# Shaping a minibinder against a luciferase-like domain

The binder covers an exposed β-strand, the loop that follows it and the face of a neighbouring helix, where hydrophobic side chains lie among arginines. This surface belongs to a luciferase-like domain-containing protein from the Terrabacteria group.

Target sequence: MDGRVWGSDAFTPLTWIAARTSTIKLGTAVAQMATRSPTTTAMHALTLDHLSGGRVMLGLGLSGPQVVEGWYGRPFPASPLASTREYVEVVRQVLRREAPVASDGRFHPLPYRGPDGTGLGKPLKPITREHEQDPAR

Starting binder, 80 residues: SNWNEYFGPNPEDGPSQEFLDELADLVRDLNPEAKDESERIILFVYDDDGRLLVEAYLDKDGRVTLNVYDKDGNVTTLIQ

Predicted structure:
């Protein structure tokens, strides 16, 4: 039996550690890109960064086609490094929170523009004010 | 970046030098002059068996460290 996918969630344990520490850096090792859209990853990172007082470092995982297609059920990208570049560009837009998030890339278009979509998607800006008001407690 | 070059974990040699060079360039591009360590992004590459193959990050001196793992978990560190 080749290839296994094991491990706990990348962000949940760090939330626990953030609440019980004050100065150490908290790094995801690893947040798999195949499991989450770039906007979801960025929202987790923002939330943890707020809860930890700015101690979060983002570690992103690139897996091979057996894992991506065999476990996560996503198509493996023809150009994994180019896909990663697009992924991170979206993440950075979310972290900046300056404008609605949009991408016209091949691998991570936002809004979704595939032929099976409704066509009703529009660029959206992150809304994290509720998390920023509460999480330090 | 040619996906055949880094999908072929067939080699007892590990990832090709061309893949490692592209990965290092990507890490640099993802972390342009980050002032805050919390904005620094680290990449982890896994083989088809779910084993860590490469860890790549920008170090405090602005150079990319590539930790390349073999099938037994031994690490070779390359700095670019």
């Amino acid at each position: 039996m080749d290839g296994r996918v094991w491990g706990s969630d990348a962000f949940t344990p760090l939330t626990w550690i953030a609440a019980r520490t004050s100065t150490i850096k908290l790094g995801t090792a690893v947040a798999q890109m195949a499991t989450r859209s770039p906007t979801t990853t960025a929202m987790h990172a923002l939330t943890l960064d707020h809860l930890s007082g700015g101690r979060v470092m983002l570690g992103l995982g690139l897996s091979g086609p057996q894992v991506v297609e065999g476990w996560y059920g996503r198509p493996f990208p023809a150009s994994p490094l180019a896909s990663t570049r697009e992924y991170v560009e979206v993440v950075r837009q979310v972290l900046r929170r300056e404008a609605p998030v949009a991408s016209d890339g091949r691998f991570h278009p936002l809004p979704y523009r595939g032929p099976d979509g409704t066509g009703l998607g529009k660029p959206l800006k992150p809304i994290t004010r509720e998390h920023e008001q509460d999480p330090a407690r | 970046s040619n996906w055949n070059e880094y999908f072929g974990p067939n080699p007892e040699d590990g990832p090709s030098q061309e893949f490692l060079d592209e990965l290092a360039d990507l890490v640099r591009d993802l972390n342009p002059e980050a002032k805050d360590e919390s904005e620094r992004i680290i990449l982890f590459v896994y083989d088809d068996d779910g084993r860590l193959l490469v860890e790549a990050y920008l170090d405090k001196d602005g150079r990319v460290t590539l930790n390349v793992y073999d099938k037994d978990g031994n690490v070779t560190t390359l700095i670019q």

Initially, the binder's first strand pairs with the backbone of target Leu58, Leu60 and Leu62, while its second helix rests against target Leu81, Thr84, Arg85 and Val88. Each round alters the template, meaning the best design so far. All structures and outcomes here are computed rather than measured, so real binding may differ.

## Round 1: F7H+L26D+I41E

F7H+L26D+I41E ranks far lower than the starting design, which remains the template. Binder Leu26 normally lies against target Leu81, Thr84 and Arg85, and binder Ile41 against target Leu60 and Val88; binder Phe7 has no regular partner. The variant cannot be placed reliably. Putting carboxylates into hydrophobic contacts is the likely cause, though the substitutions cannot be separated.

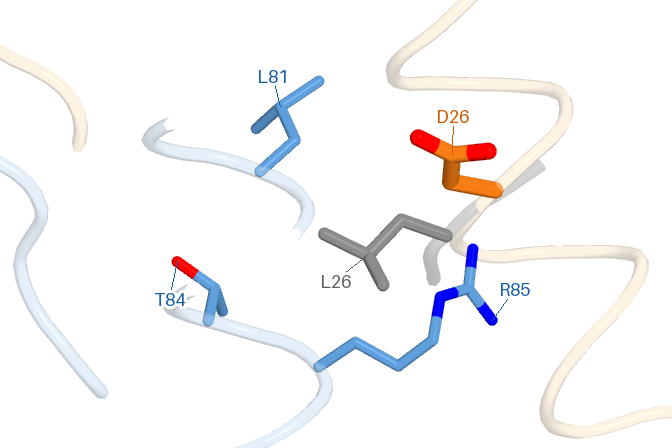
L26D overlaid on the earlier pose, with the old side chain gray, the new one orange, and target Leu81, Thr84 and Arg85 blue. Each close-up shows one of several predicted models, with close polar atoms joined by dashes; a bond that most other predictions lack is treated as absent in the text.

## Round 2: S1R

S1R leaves predicted affinity about the same and is not kept. At the binder's N-terminus, serine only grazes target Ser79. Arginine also brushes target Ala78 and Pro80 but forms nothing firm.

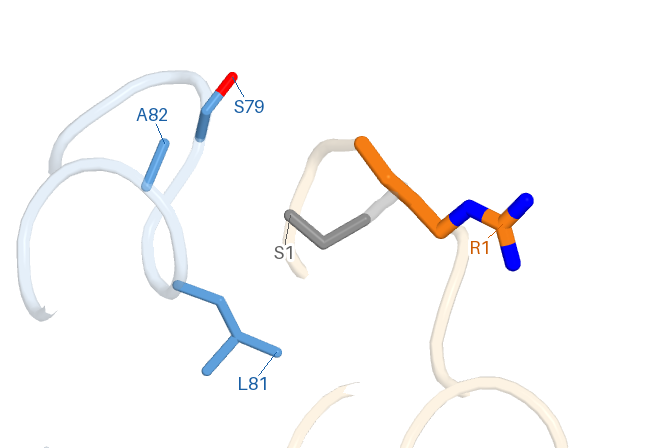
S1R beside target Ser79, Leu81 and Ala82.

## Round 3: W3F+Y6L+D48E

W3F+Y6L+D48E underperforms in silico and is dropped. In the binder's first helix, Trp3 and Tyr6 both meet target Pro80; Phe3 instead meets target Gly64, Pro65 and Phe76, while Leu6 finds no partner. Binder Glu48 loses the aspartate's packing and its hydrogen bond to the target Gln66 backbone, suggesting that reach matters here.

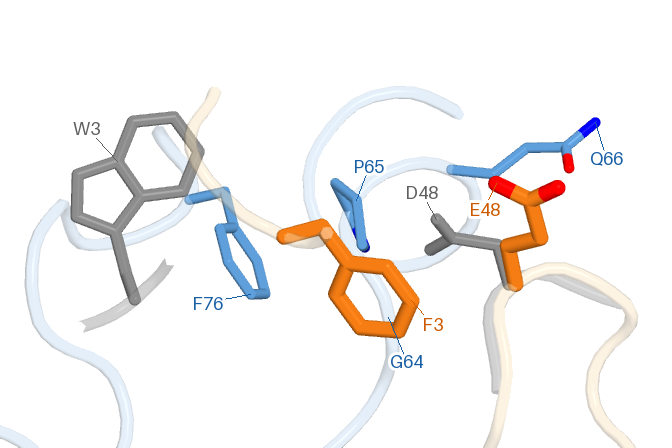
W3F and D48E near target Gly64, Pro65, Gln66 and Phe76, with the old binder overlaid on the new pose.

## Round 4: L30M

L30M ranks level with the template, which stays. In the binder's second helix, either residue covers target Val88 and hydrogen-bonds through its backbone to target Arg92, so the two hydrophobic side chains appear interchangeable.

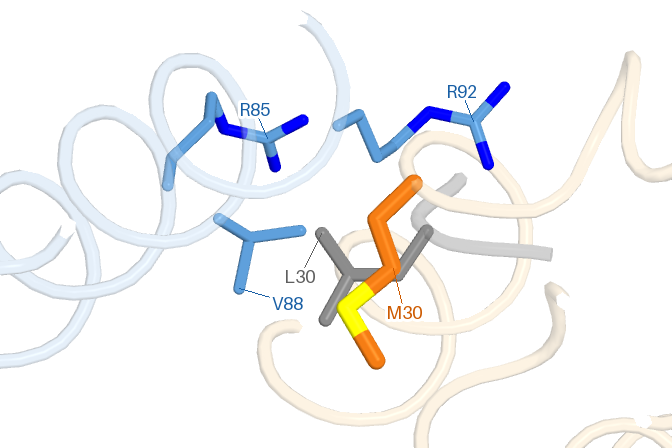
L30M with target Arg85, Val88 and Arg92.

## Round 5: S38R

With S38R, predicted affinity rises, and the variant becomes the template. Ser38, in the loop before the binder's first strand, only skims the target. Arginine reaches far enough to form a salt bridge with target Asp49, lie against target Leu95 and hydrogen-bond to that residue's backbone. Nearby, binder Glu33 and Lys35 engage target Arg96, and binder Glu39 meets target Arg92, as though the new anchor settles the whole loop.

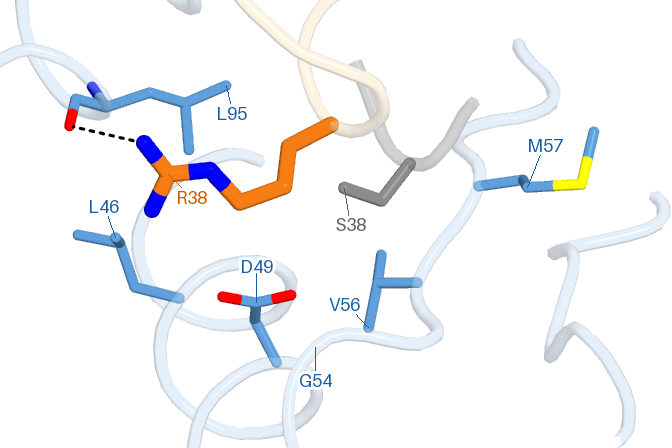
S38R among target Leu46, Asp49, Val56 and Leu95.

## Round 6: W3E+R38Y+F44N

W3E+R38Y+F44N is predicted to bind far more weakly and is discarded. Binder Glu3 abandons the tryptophan's contacts around target Pro65 and Phe76, and binder Tyr38 loses the bridge to target Asp49. Binder Asn44 preserves strand pairing, but of the phenylalanine's partners, target Ala29, Val30 and Gly59, it retains only Val30. The pose shifts, and each loss may contribute.

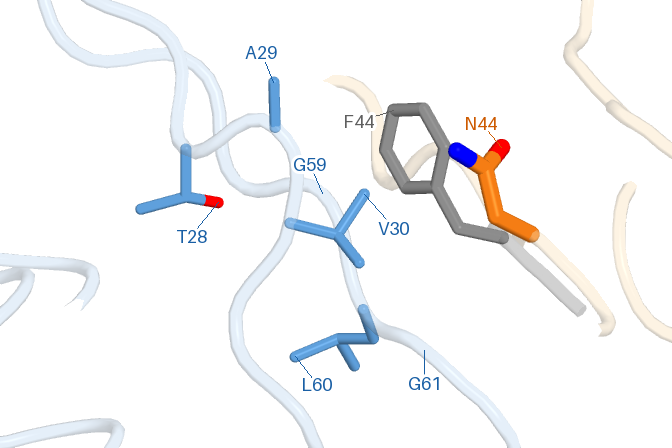
F44N against target Ala29, Val30 and Gly59.

## Round 7: F7M+E22D+N31Q

F7M+E22D+N31Q outperforms the template in silico and replaces it. Before and after, binder position 7 lacks a lasting contact, while positions 22 and 31 merely brush target Leu81 and Arg92, respectively. Elsewhere, binder Ile41 gains target Leu58 and the binder's first helix sheds some packing. These contacts do not explain the gain.

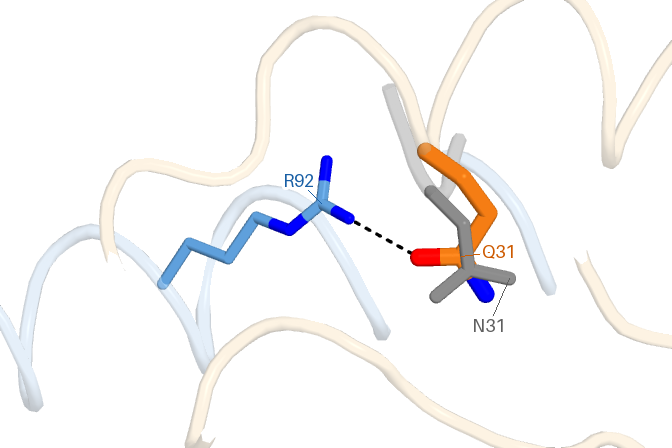
N31Q next to target Arg92.

## Round 8: T65I+I79V

Predicted affinity holds steady with T65I+I79V, and the template is unchanged. These positions, in the binder's third and fourth strands, stay out of the interface with either set of side chains.

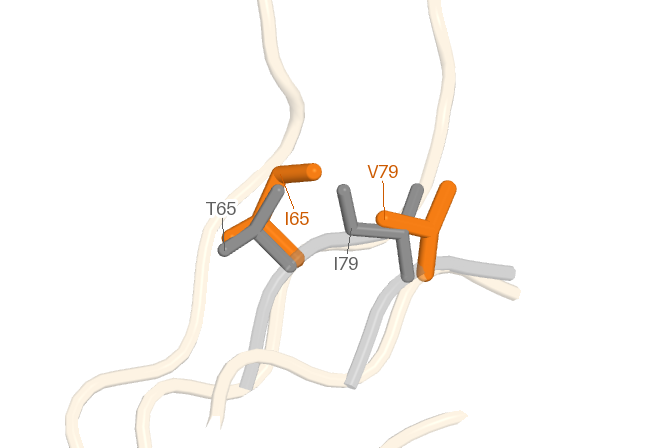
T65I and I79V, with no target residue close enough to draw.

## Round 9: R38H+I41Y+Y46V

R38H+I41Y+Y46V is predicted to destabilize the complex greatly and is set aside. Binder His38 loses the arginine's links to target Asp49 and Leu95. Binder Tyr41, perhaps too bulky, fails to reproduce the isoleucine's fit against target Leu58, Leu60 and Val88. Binder Val46 still pairs with target Leu62 but no longer covers target Val30. Backbone pairing alone seems insufficient.

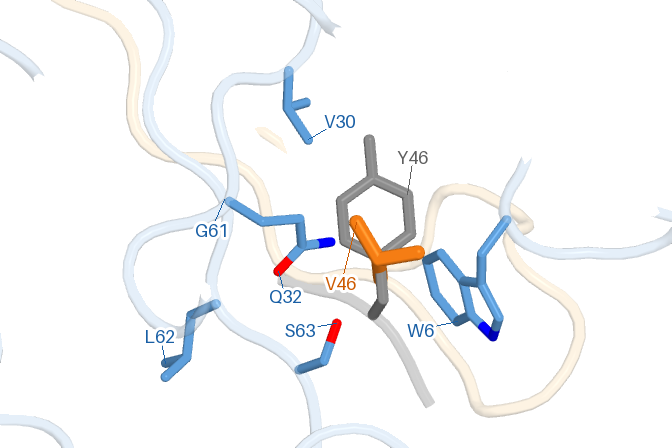
Y46V near target Val30, Gln32, Leu62 and Ser63.

## Round 10: L23M+L26Y+E33Y

Predicted affinity falls steeply with L23M+L26Y+E33Y, so the template stands. All sit in the binder's second helix, where Leu23 and Leu26 share target Leu81 and the Glu33 backbone bonds to target Arg96. No dependable pose emerges for the variant. A tyrosine at binder position 26 may crowd the target helix, but that is conjecture.

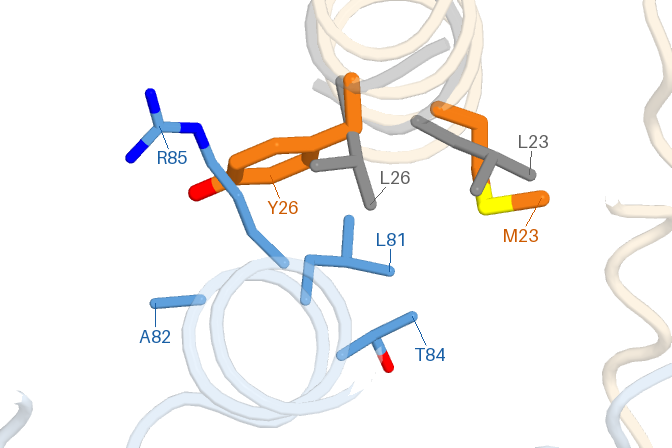
L26Y and L23M facing target Leu81, Ala82, Thr84 and Arg85.

## Round 11: Y57F

Y57F makes no appreciable difference in silico and is not adopted. It removes a hydroxyl from the binder's second strand, at a site where neither ring engages the target.

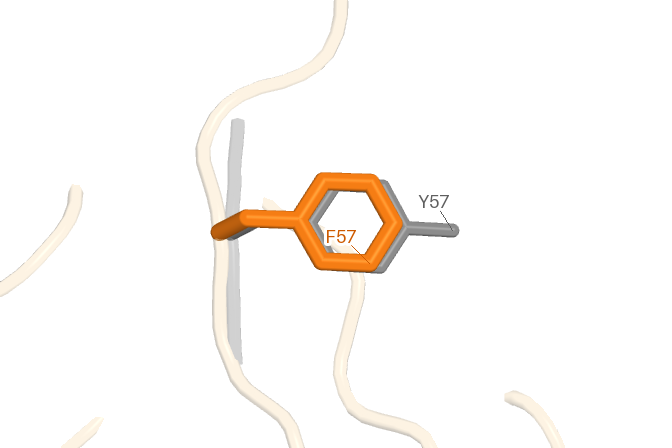
Y57F, with no target residue within drawing range.

## Round 12: L53A+K60D

L53A+K60D ranks alongside the template without replacing it. Neither binder position, in the second strand and a following loop, holds a target contact before or after. Binder Arg38 gains packing against target Leu95 while binder Asp48 loses its bond to target Gln66, shifts that may offset each other.

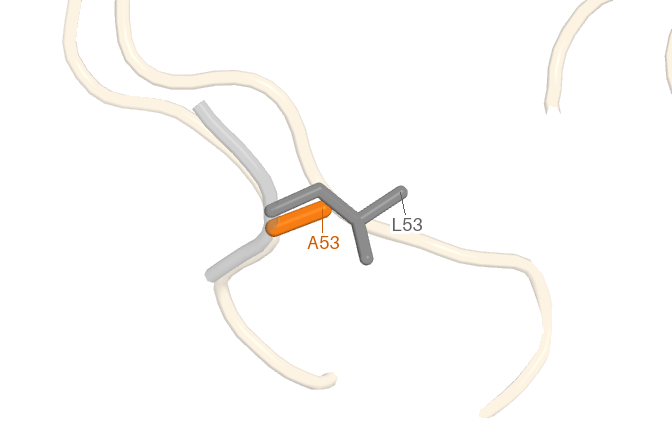
L53A, with no target residue near enough to show.

## Round 13: L23P+R38Y

L23P+R38Y underperforms by a wide margin in silico and is dropped. Binder Pro23 loses the leucine's contact with target Leu81 and, lacking an amide hydrogen, probably distorts its helix; binder Phe19 also leaves that target leucine. Binder Tyr38 fits against target Leu46, Asp49 and Leu95 and keeps the hydrogen bond to the Leu95 backbone, but cannot form the salt bridge. Either substitution could be responsible.

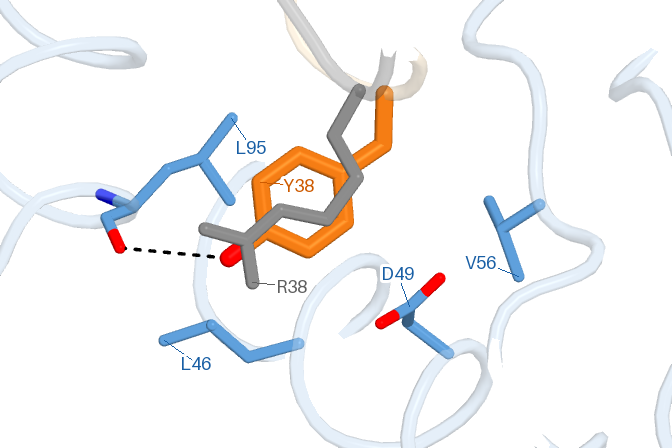
R38Y among target Leu46, Asp49, Val56 and Leu95.

## Round 14: P32Q+L58M

P32Q+L58M is predicted to bind more tightly and becomes the template. Neither binder position, in the second helix and second strand respectively, has a steady target partner before or after. Elsewhere, binder Glu33 gains a salt bridge to target Arg85, and binder Arg38 and Arg40 settle against target Leu95 and Met57. Removing the proline may let the helix end adjust, although its effect is not isolated.

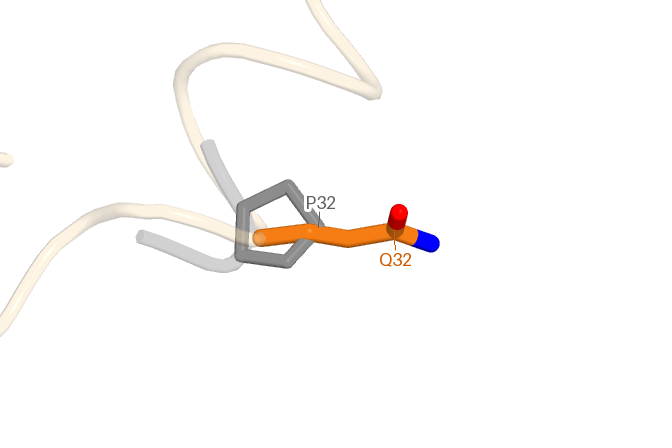
P32Q, with no target residue close enough to appear.

## Round 15: D22I+D48W

D22I+D48W ranks lower and is not carried forward. Binder Ile22 makes fuller contact with target Leu81 than aspartate does. Binder Trp48, however, only skims target Gln66 and Val67, giving up the aspartate's packing and its hydrogen bond to the Gln66 backbone. As in round 3, this loop position seems to suit a short acceptor.

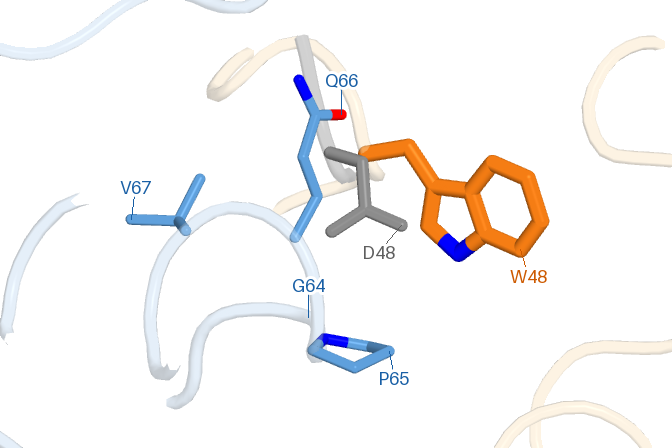
D48W beside target Gly64, Pro65, Gln66 and Val67.

## Round 16: D29A+L43Y

With D29A+L43Y, predicted binding is essentially unchanged, and the template stays. Binder Ala29 forfeits a salt bridge to target Arg85. On the pairing strand, binder Tyr43 keeps target Thr84 and trades target Leu60 for Val88. Either both substitutions are tolerated or their effects cancel.

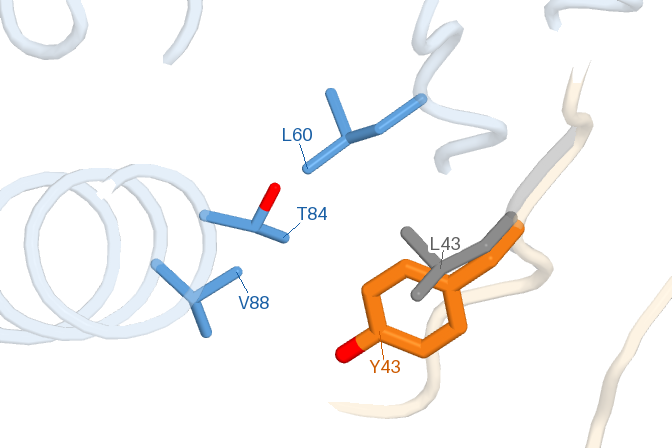
L43Y with target Leu60, Thr84 and Val88.

## Round 17: S1N+F44Y+D47N

S1N+F44Y+D47N performs much like the template in silico and is not retained. Binder Tyr44 preserves the phenylalanine's contacts and adds a hydrogen bond to target Arg4. Binder Asn1 gains packing against target Phe76 and Ala78, while binder position 47 still just grazes target Val67. The added contacts bring no evident benefit.

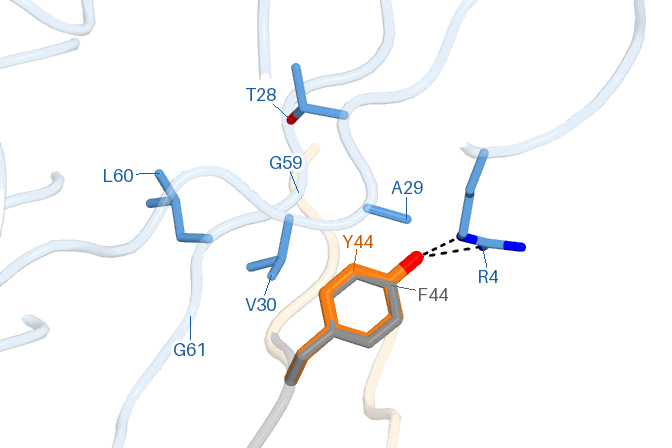
F44Y near target Arg4, Ala29, Val30 and Gly59.

## Round 18: D22W+R40W+I41L

Predicted affinity falls sharply for D22W+R40W+I41L, which is discarded. Binder Trp22 now rests on target Leu81, binder Trp40 keeps target Met57, and binder Leu41 adds target Leu60 to Val88. Yet binder Tyr6, Ile42 and Leu43 lose target Leu81, Met57 and Leu60, respectively. The new side chains may displace their neighbours, though the contacts hardly explain so large a drop.

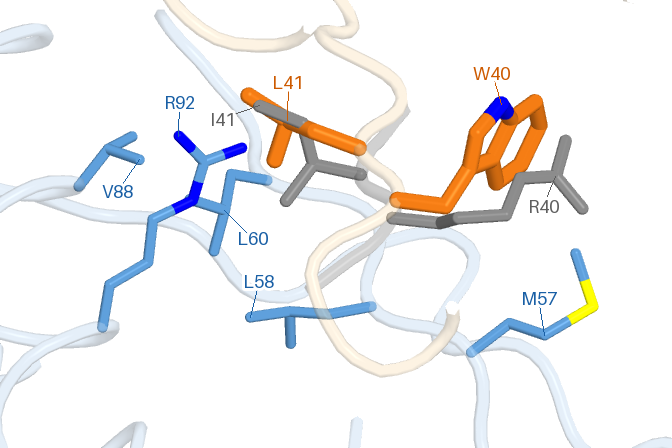
I41L and R40W by target Met57, Leu60 and Val88.

## Round 19: L26E+E39Y+Y46F

L26E+E39Y+Y46F ranks far lower, leaving the template in place. Binder Glu26 gains a salt bridge to target Arg85 but loses target Leu81 and Thr84. Binder Tyr39 touches target Leu95, giving up the glutamate's bridges to target Arg92 and Arg96. Binder Phe46 retains the tyrosine's contacts, so the other substitutions are the likelier causes.

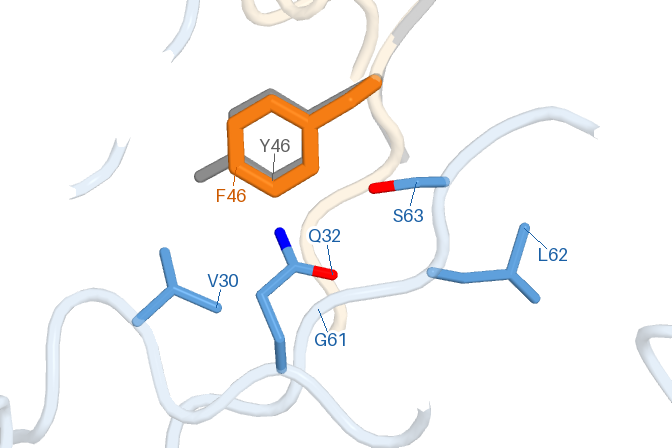
Y46F against target Val30, Gln32, Leu62 and Ser63.

## What this target wants

The best design is the template from round 14. It carries F7M+E22D+N31Q+P32Q+S38R+L58M, ranks far higher than the start, and has a confidently predicted interface.

Final sequence: SNWNEYMGPNPEDGPSQEFLDDLADLVRDLQQEAKDERERIILFVYDDDGRLLVEAYMDKDGRVTLNVYDKDGNVTTLIQ

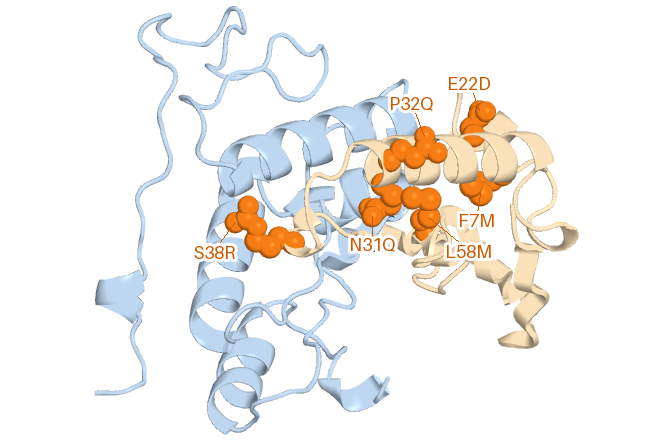
The final complex, with the target pale blue, the binder pale orange, and side chains that differ from the start as orange spheres.

The predictions favor a binder strand whose residues 42, 44 and 46 pair with the backbone of target Leu58, Leu60 and Leu62. Along it, they favor aromatic rings at 44 and 46 over target Val30, and isoleucine at 41 against target Val88. Binder Phe19, Leu26 and a leucine or methionine at 30 provide hydrophobic cover for the target helix, while binder Trp3 covers target Pro65 and Phe76.

Around that core, the predictions favor matched polar groups: binder Arg38 near target Asp49 and the Leu95 backbone, binder Glu39 facing target Arg92 and Arg96, and a short binder Asp48 at the target Gln66 backbone. Only Arg38 has an individually isolated benefit, and its salt bridge is absent from the final model, so its reach and hydrogen bonding may matter as much as its charge.

Most other preferences are inferred from combined substitutions. On that evidence, the predictions disfavor acids or bulky rings at binder positions 26 and 41, proline at 23, loss of the rings at 44 and 46, and replacement of Arg38, Glu39 or Asp48.